Q: The target is an ArsA HSP20-like domain-containing protein from Acidianus, possibly just one domain of it: MSYTAIDDPDVDIISTKKYLKVFVDLRGKDLQVDKLLLRADNLHIYIYDPISNMIIKIINLPEIVEPLSLTINQRNDTITLTVKKINY
The starting binder is a 117-residue nanobody: EVQLVESGGGLVQPGGSLRLSCVGSGRTLSDYWMGWYRQAPGQEPEFLARIDEYGSTVYADSVKGRFTISRDLAKSTVYLQMDYLKPEDTAVYYCNAVDIWTFEPAWGQGTQVTVSS

Folding the sequences together gives this model.
Amino acid sequence: MSYTAIDDPDVDIISTKKYLKVFVDLRGKDLQVDKLLLRADNLHIYIYDPISNMIIKIINLPEIVEPLSLTINQRNDTITLTVKKINY
Amino acid sequence: EVQLVESGGGLVQPGGSLRLSCVGSGRTLSDYWMGWYRQAPGQEPEFLARIDEYGSTVYADSVKGRFTISRDLAKSTVYLQMDYLKPEDTAVYYCNAVDIWTFEPAWGQGTQVTVSS
Repeated sequence: MSYTAIDDPDVDIISTKKYLKVFVDLRGKDLQVDKLLLRADNLHIYIYDPISNMIIKIINLPEIVEPLSLTINQRNDTITLTVKKINY
Repeated sequence: EVQLVESGGGLVQPGGSLRLSCVGSGRTLSDYWMGWYRQAPGQEPEFLARIDEYGSTVYADSVKGRFTISRDLAKSTVYLQMDYLKPEDTAVYYCNAVDIWTFEPAWGQGTQVTVSS
């Protein structure tokens, strides 16, 4: 089974030497952004909406990351994430 | 697969309090996002509260300040303390667990809460 990464127009990823910065634009999605739960693994970020009880987004990361380094900022129906790369 | 059993529902007067319990069968709750939902007849399920694997909590605006989710990991139990109950809180209350690794949900069978004078 292969997984094909599809560009997501709501997501922008900026790569620095040590970090990935991920911007997620959820404006107009009828979501309560401050209620969302997020988790990372080495190559994905999962966004879960407890109101609908669904994973609403899986973000494929372009590089392997350290999941426990994930930091989250939620503001104005947007989410900014920072996560440390393992290989840089 | 986790199995969930709710208890603690019943009939209560407006302004009263009730504590619901949800026991998970044999599994540590630290691998789950645990939550409470309710559903009145003919309505969509409504999210109430969720506690993550680290114990951090999130509440629906409709119940914030009146409802408190908590857990006892040693007893594999999640609680919902409901204070200042109103007739509009009448519903079947469901415990929910979402496996944080697979995202597979599990649901209890529900417990009835009726708020009436």
Where do they meet?

A: On a largely strand-built face of the target. The binder's CDR1 and CDR2 cover target Leu37 and Tyr48, its CDR3 reaches target Arg39, Tyr46 and Ile55, and its framework meets target Lys35, Pro50 and Ile51. Numbering is sequential along each chain, and mutations are always in the binder. All the complexes are models, so every binding outcome is a prediction rather than a measurement.

Q: With the starting design as the template, what do Trp33→Ile, Asn96→Tyr and Phe103→Ile do? Trp33 lies against target Leu37, Arg39 and Tyr48, Asn96 grazes target Asn53, and Phe103 rests on target Tyr46 and Ile55.

A: The variant ranks worse and has no reliable placement. Losing two aromatic rings may leave those surfaces poorly covered, though the mutations cannot be judged separately.

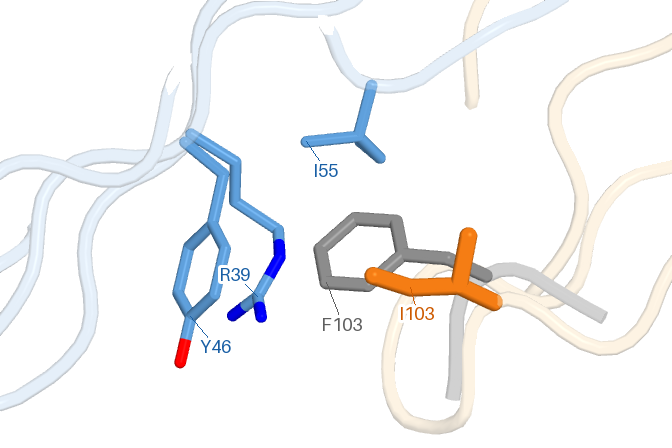
Phe103→Ile laid onto the template's pose near target Arg39, Tyr46 and Ile55, with the old side chain gray, the new one orange and target residues blue. The close-ups each come from a single predicted structure, whose polar contacts are dashed; some don't hold up in repeat predictions, and the text doesn't count them.

Q: What about Arg50→Lys, Val58→Phe and Ile100→Phe? Arg50 contacts target Leu37 and hydrogen-bonds to target Tyr48, while Val58 meets target Lys35 and Ile100 meets target Arg39.

A: Predicted affinity decreases, and the binding geometry is uncertain. Lysine lacks arginine's flat, hydrogen-bonding tip, and either new ring could crowd its neighbors.

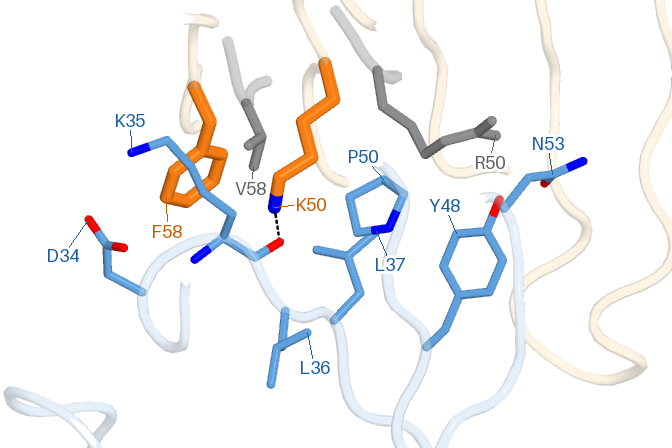
Arg50→Lys and Val58→Phe near target Lys35, Leu37 and Tyr48.

Q: And Arg50→Ser, Val58→Trp and Asn96→Ser, at positions facing target Tyr48, Lys35 and Asn53 respectively?

A: The predicted effect is negative, with no trustworthy complex. Serine may be too short at 50, or tryptophan too bulky at 58.

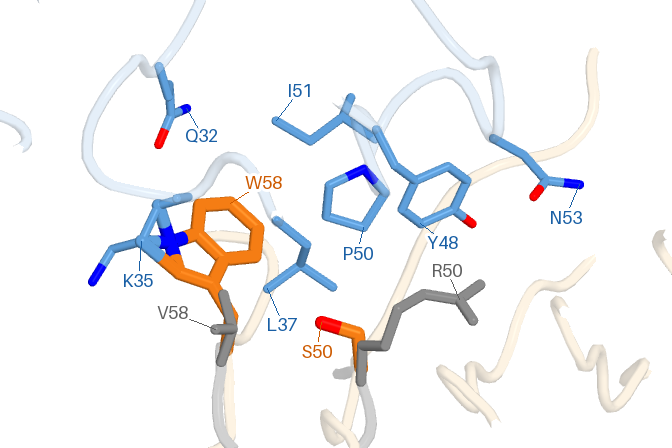
Val58→Trp and Arg50→Ser near target Lys35, Leu37 and Tyr48.

Q: How do Ile100→Asn and Phe103→His fare? The old side chains touch target Arg39 and the target's Tyr46–Ile55 patch, respectively.

A: By the model, this variant is less likely to bind, and its placement is unresolved. Both mutations add polarity where nonpolar contact probably helps.

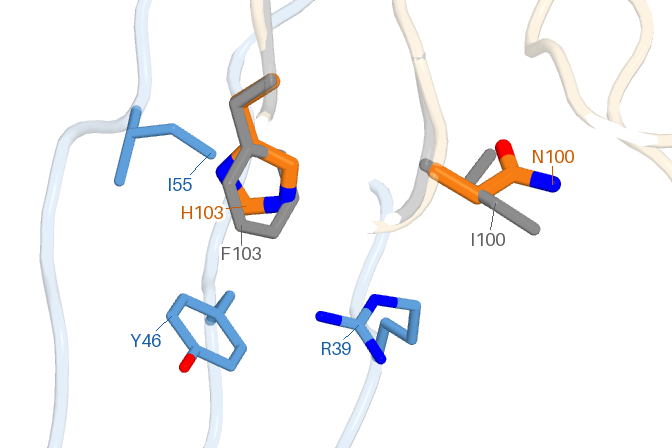
Phe103→His and Ile100→Asn laid onto the template's pose near target Arg39, Tyr46 and Ile55.

Q: Tyr54 only brushes target Leu68, and Ile100 leans on target Arg39. What follows from Tyr54→Val with Ile100→Leu?

A: The ranking hardly moves, so the template stays. Val54 has no lasting target contact, and Leu100 still meets target Arg39. The tyrosine ring seems dispensable.

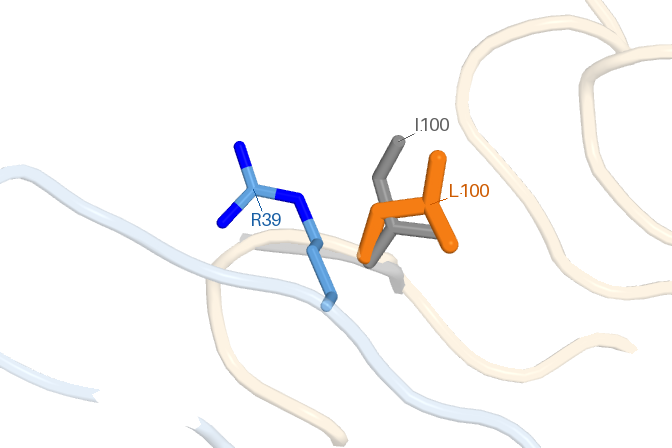
Ile100→Leu beside target Arg39.

Q: What of Trp33→Glu and Val58→Ala, where Trp33 spans target Leu37, Arg39 and Tyr48 and Val58 touches target Lys35?

A: The variant ranks worse, with no dependable binding mode. Glutamate might complement the target's arginine but is a poor cover for its leucine and tyrosine. Alanine's share is unknown.

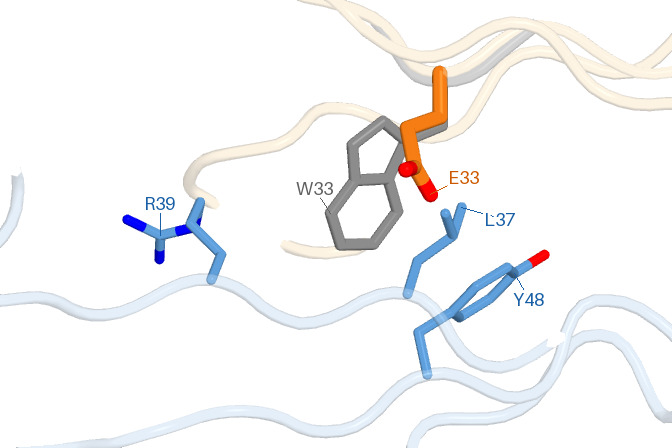
Trp33→Glu laid onto the template's pose near target Leu37, Arg39 and Tyr48.

Q: Tyr59 makes only glancing contact with target Lys35. What does Tyr59→Trp do?

A: The predicted effect is neutral, and it is not kept. Trp59 hydrogen-bonds to target Lys35 through its backbone, which needs no particular ring.

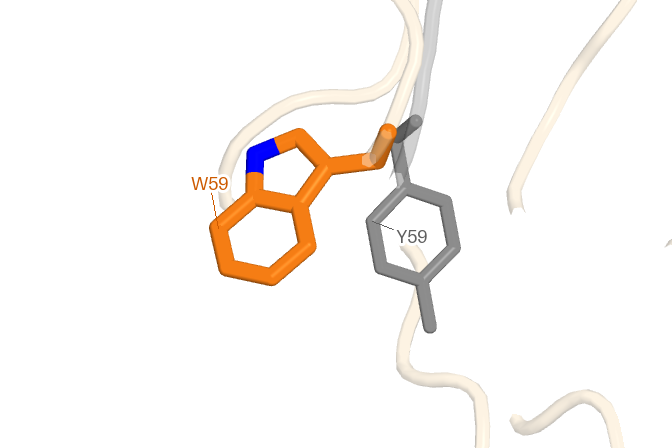
Tyr59→Trp, with no target residue close enough to be drawn.

Q: And Trp101→Tyr, in CDR3, where the tryptophan lies against target Arg39?

A: Predicted affinity increases, and this becomes the template. Tyr101 meets the same arginine. Either ring can lie against a guanidinium group, so the contacts do not explain the preference.

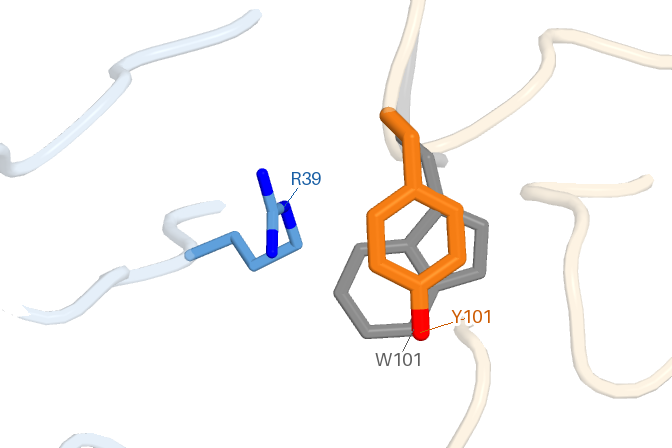
Trp101→Tyr beside target Arg39.

Q: What happens with Arg50→His, Asn96→Gly and Phe103→Met? Arg50 now touches target Leu37, Tyr48 and Pro50, Asn96 skims target Tyr48 and Asn53, and Phe103 covers target Tyr46 and Ile55.

A: It ranks about level, and the template stands. His50 loses contact with target Leu37 and the hydrogen bond to target Tyr48, and the binder's polar links to target Lys35 disappear. Met103 keeps phenylalanine's partners and adds target Arg39, while binder residues 105–107 gain contacts with target Asn53 and Ile55. Gains and losses plausibly cancel.

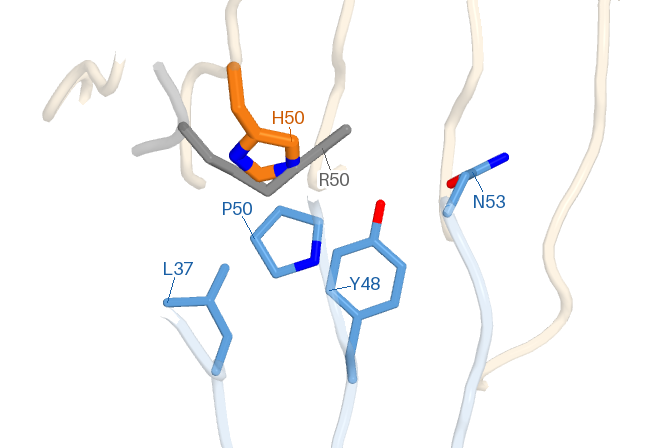
Arg50→His near target Leu37, Tyr48, Pro50 and Asn53.

Q: What about Phe103→Val alone, at that contact with target Tyr46 and Ile55?

A: Predicted affinity decreases sharply, and no convincing complex emerges. Valine is hydrophobic but short and branched, so it probably cannot span a patch that phenylalanine and methionine both reach.

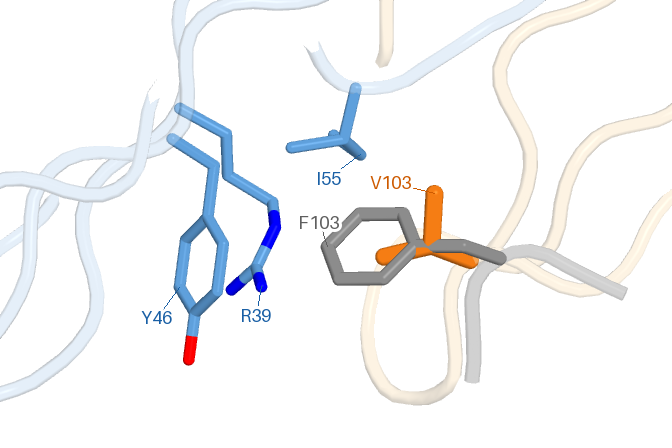
Phe103→Val near target Arg39, Tyr46 and Ile55.

Q: How about Glu53→Asp, Val58→Asp and Tyr101→Trp? Glu53 grazes target Arg39, Val58 contacts target Lys35, and Tyr101 rests on Arg39.

A: The variant ranks far worse and cannot be placed reliably. Restoring tryptophan undoes an earlier gain, and Asp58 may be costly to bury close to target Asp34, despite the neighboring lysine.

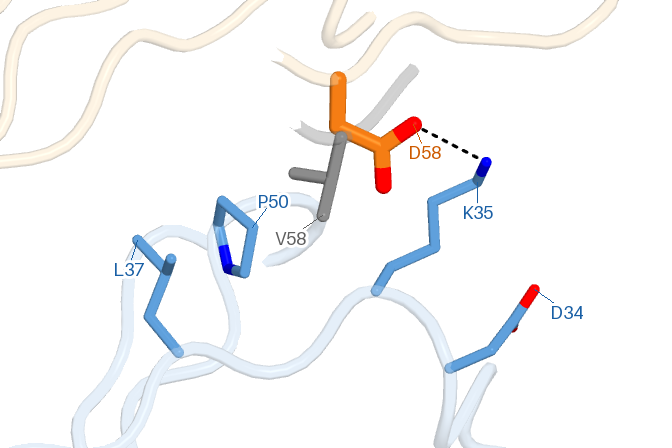
Val58→Asp near target Asp34, Lys35, Leu37 and Pro50.

Q: Consider Val58→Lys, Asn96→Arg and Ile100→Thr. Val58 meets target Lys35, Asn96 skims target Tyr48 and Asn53, and Ile100 touches target Arg39, also hydrogen-bonding to it through the backbone.

A: The model finds this much less likely to bind, with no settled geometry. Added positive charge may be repelled by target Lys35 and Arg39, and threonine offers less nonpolar surface.

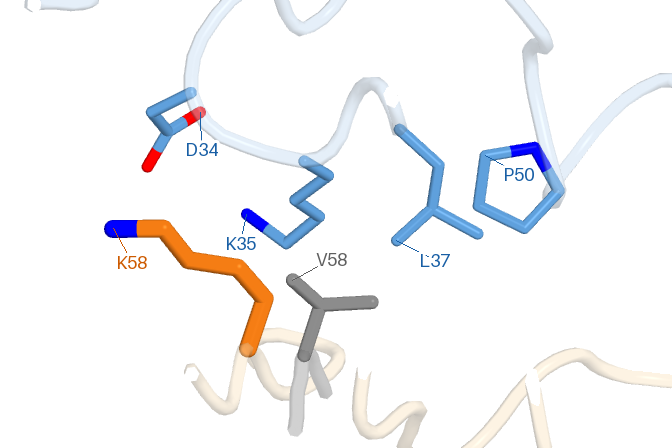
Val58→Lys near target Asp34, Lys35, Leu37 and Pro50.

Q: What do Tyr54→Leu and Pro105→Gln do? Tyr54 brushes target Leu68, and Pro105 has no consistent partner.

A: The predicted effect is strongly positive, giving a new template. Gln105 hydrogen-bonds to both the backbone and side chain of target Asn53, which proline cannot do. Binder Arg50 also bonds to Asn53, while leaving target Pro50, and binder Tyr37 bonds to target Tyr48. Leu54 has no steady contact, so glutamine is the likelier contributor, though it is not tested alone.

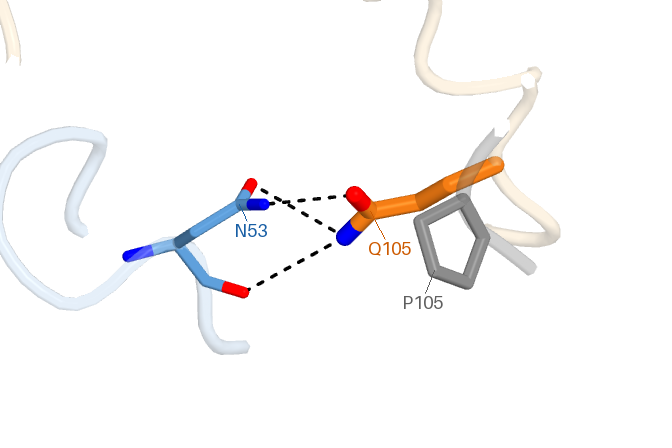
Pro105→Gln beside target Asn53.

Q: And Ile100→Leu by itself, where isoleucine touches and hydrogen-bonds to target Arg39?

A: Predicted affinity is essentially unchanged, so isoleucine stays. Leucine keeps both interactions, as expected for a similar-sized side chain and a bond made by the backbone.

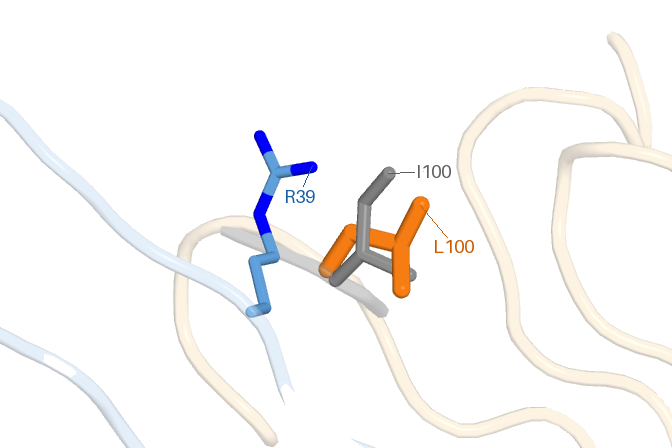
Ile100→Leu next to target Arg39.

Q: What about Glu53→Trp with Ile100→Tyr? Both old residues meet target Arg39, the glutamate only faintly.

A: This ranks worse. Tyr100 keeps isoleucine's interactions and Trp53 finds no stable partner, but the binder sits differently on the target. The added bulk may be responsible.

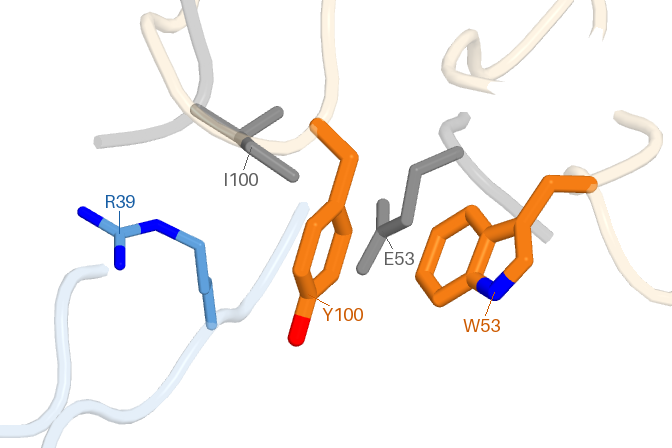
Ile100→Tyr and Glu53→Trp near target Arg39.

Q: How do Val58→Thr, Tyr101→Asn and Gln105→Ser fare, given that the old residues engage target Lys35, Arg39 and Asn53 respectively?

A: The predicted effect is strongly negative. Thr58 still meets target Lys35, Asn101 trades ring contact with target Arg39 for a hydrogen bond, and Ser105 bonds to target Asn53 but no longer to its backbone. Small polar groups may not make up for the lost surface and reach.

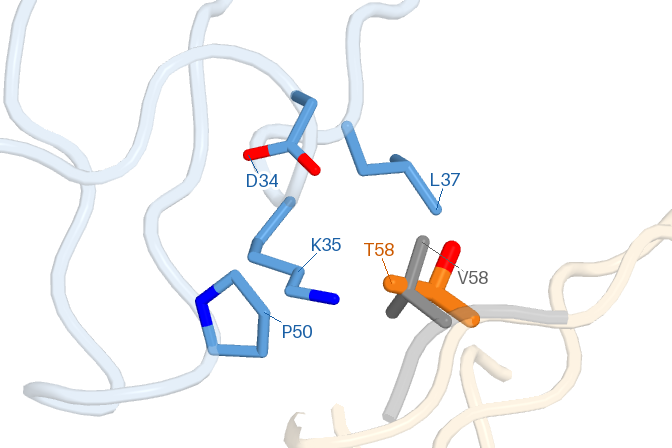
Val58→Thr near target Asp34, Lys35, Leu37 and Pro50.

Q: Then Trp33→Phe and Tyr101→Glu? Trp33 covers target Leu37, Arg39 and Tyr48, and Tyr101 lies against that arginine.

A: Predicted affinity decreases steeply. Phe33 keeps the same partners, but Glu101 holds no target contact. Binder Ile100 lets go of target Arg39, and binder Arg50 loses its bond to target Asn53. A new salt bridge from binder Asp52 to Arg39 apparently cannot compensate.

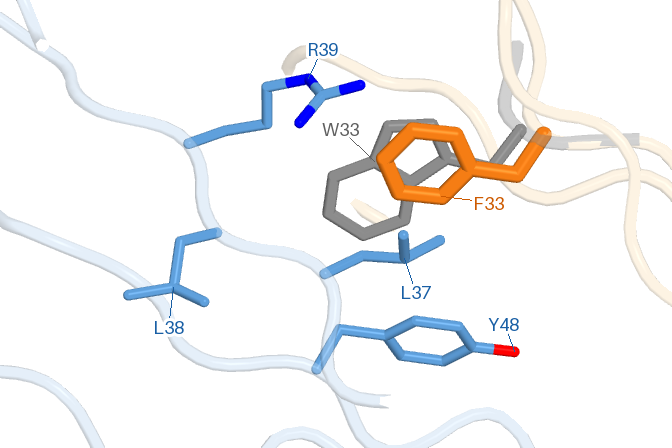
Trp33→Phe near target Leu37, Leu38, Arg39 and Tyr48.

Q: What does Trp33→Phe do alone at that same patch?

A: It ranks worse, though less severely than the pair, suggesting Glu101 carries its own cost. Phe33 retains its partners and binder Phe103 gains target Tyr48, but binder Arg50 leaves target Leu37 and binder Ile100 again releases target Arg39. Tryptophan's larger ring may keep its neighbors in position.

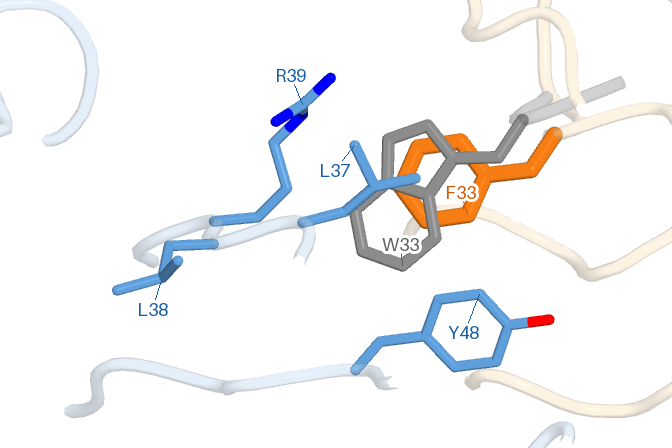
Trp33→Phe alone near target Leu37, Leu38, Arg39 and Tyr48.

Q: And Glu53→Asp, Leu54→Arg and Val58→Ala? Glu53 grazes target Arg39, Leu54 has no steady partner, and Val58 touches target Lys35.

A: By the model, this variant is more likely to bind, and it becomes the template. Arg54 lies against target Leu70 and hydrogen-bonds to its backbone, Asp53 brushes target Leu38, and Ala58 still meets target Lys35. Binder Trp33 gains target Leu38 and binder Phe47 gains Lys35. Binder Tyr37 and Arg50 lose their bonds to target Tyr48, with Tyr37 bonding to target Asn53 instead. Arginine's reach and alanine's compactness could both help, but neither is isolated.

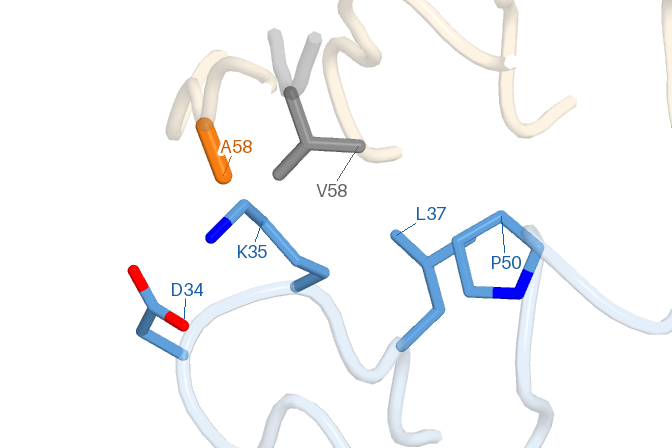
Val58→Ala near target Asp34, Lys35, Leu37 and Pro50.

Q: Which design is best overall?

A: That last variant, which ranks far better than the start and has a confidently predicted interface. Relative to the start, it carries Glu53→Asp, Tyr54→Arg, Val58→Ala, Trp101→Tyr and Pro105→Gln.
Its sequence is: EVQLVESGGGLVQPGGSLRLSCVGSGRTLSDYWMGWYRQAPGQEPEFLARIDDRGSTAYADSVKGRFTISRDLAKSTVYLQMDYLKPEDTAVYYCNAVDIYTFEQAWGQGTQVTVSS

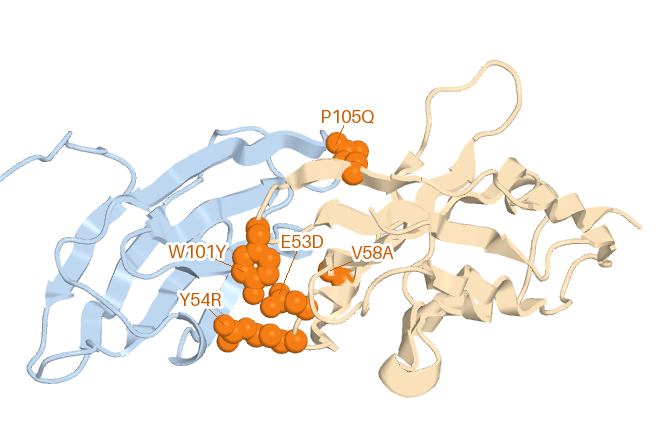
The final complex, with the target pale blue, the binder pale orange and side chains that differ from the start as orange spheres.

Q: So what does this target want from a binder?

A: The predictions favor broad nonpolar coverage edged by hydrogen bonds. Binder position 33 does best with tryptophan over target Leu37, Leu38, Arg39 and Tyr48. Position 103 needs a long hydrophobic side chain for target Tyr46 and Ile55. Near target Arg39, isoleucine or leucine suits 100, and tyrosine is preferred at 101, although it makes no clear contact in the final model. Framework Tyr37 and Phe47, never varied, hold the region around target Pro50.

The polar evidence comes from combined mutations. It favors Gln105 for target Asn53, Arg54 for target Leu70, Arg50 for the target backbone from Asp34 to Leu36, and a small residue at 58 beside target Lys35.

The predictions argue against a smaller ring at 33 or valine at 103. Less certainly, they disfavor bulk or charge at 58 and small polar or acidic replacements at 100 and 101. Nearby opposite charges are no guarantee of a gain, since acids introduced near target Lys35 and Arg39 do not replace nonpolar contact well in these models.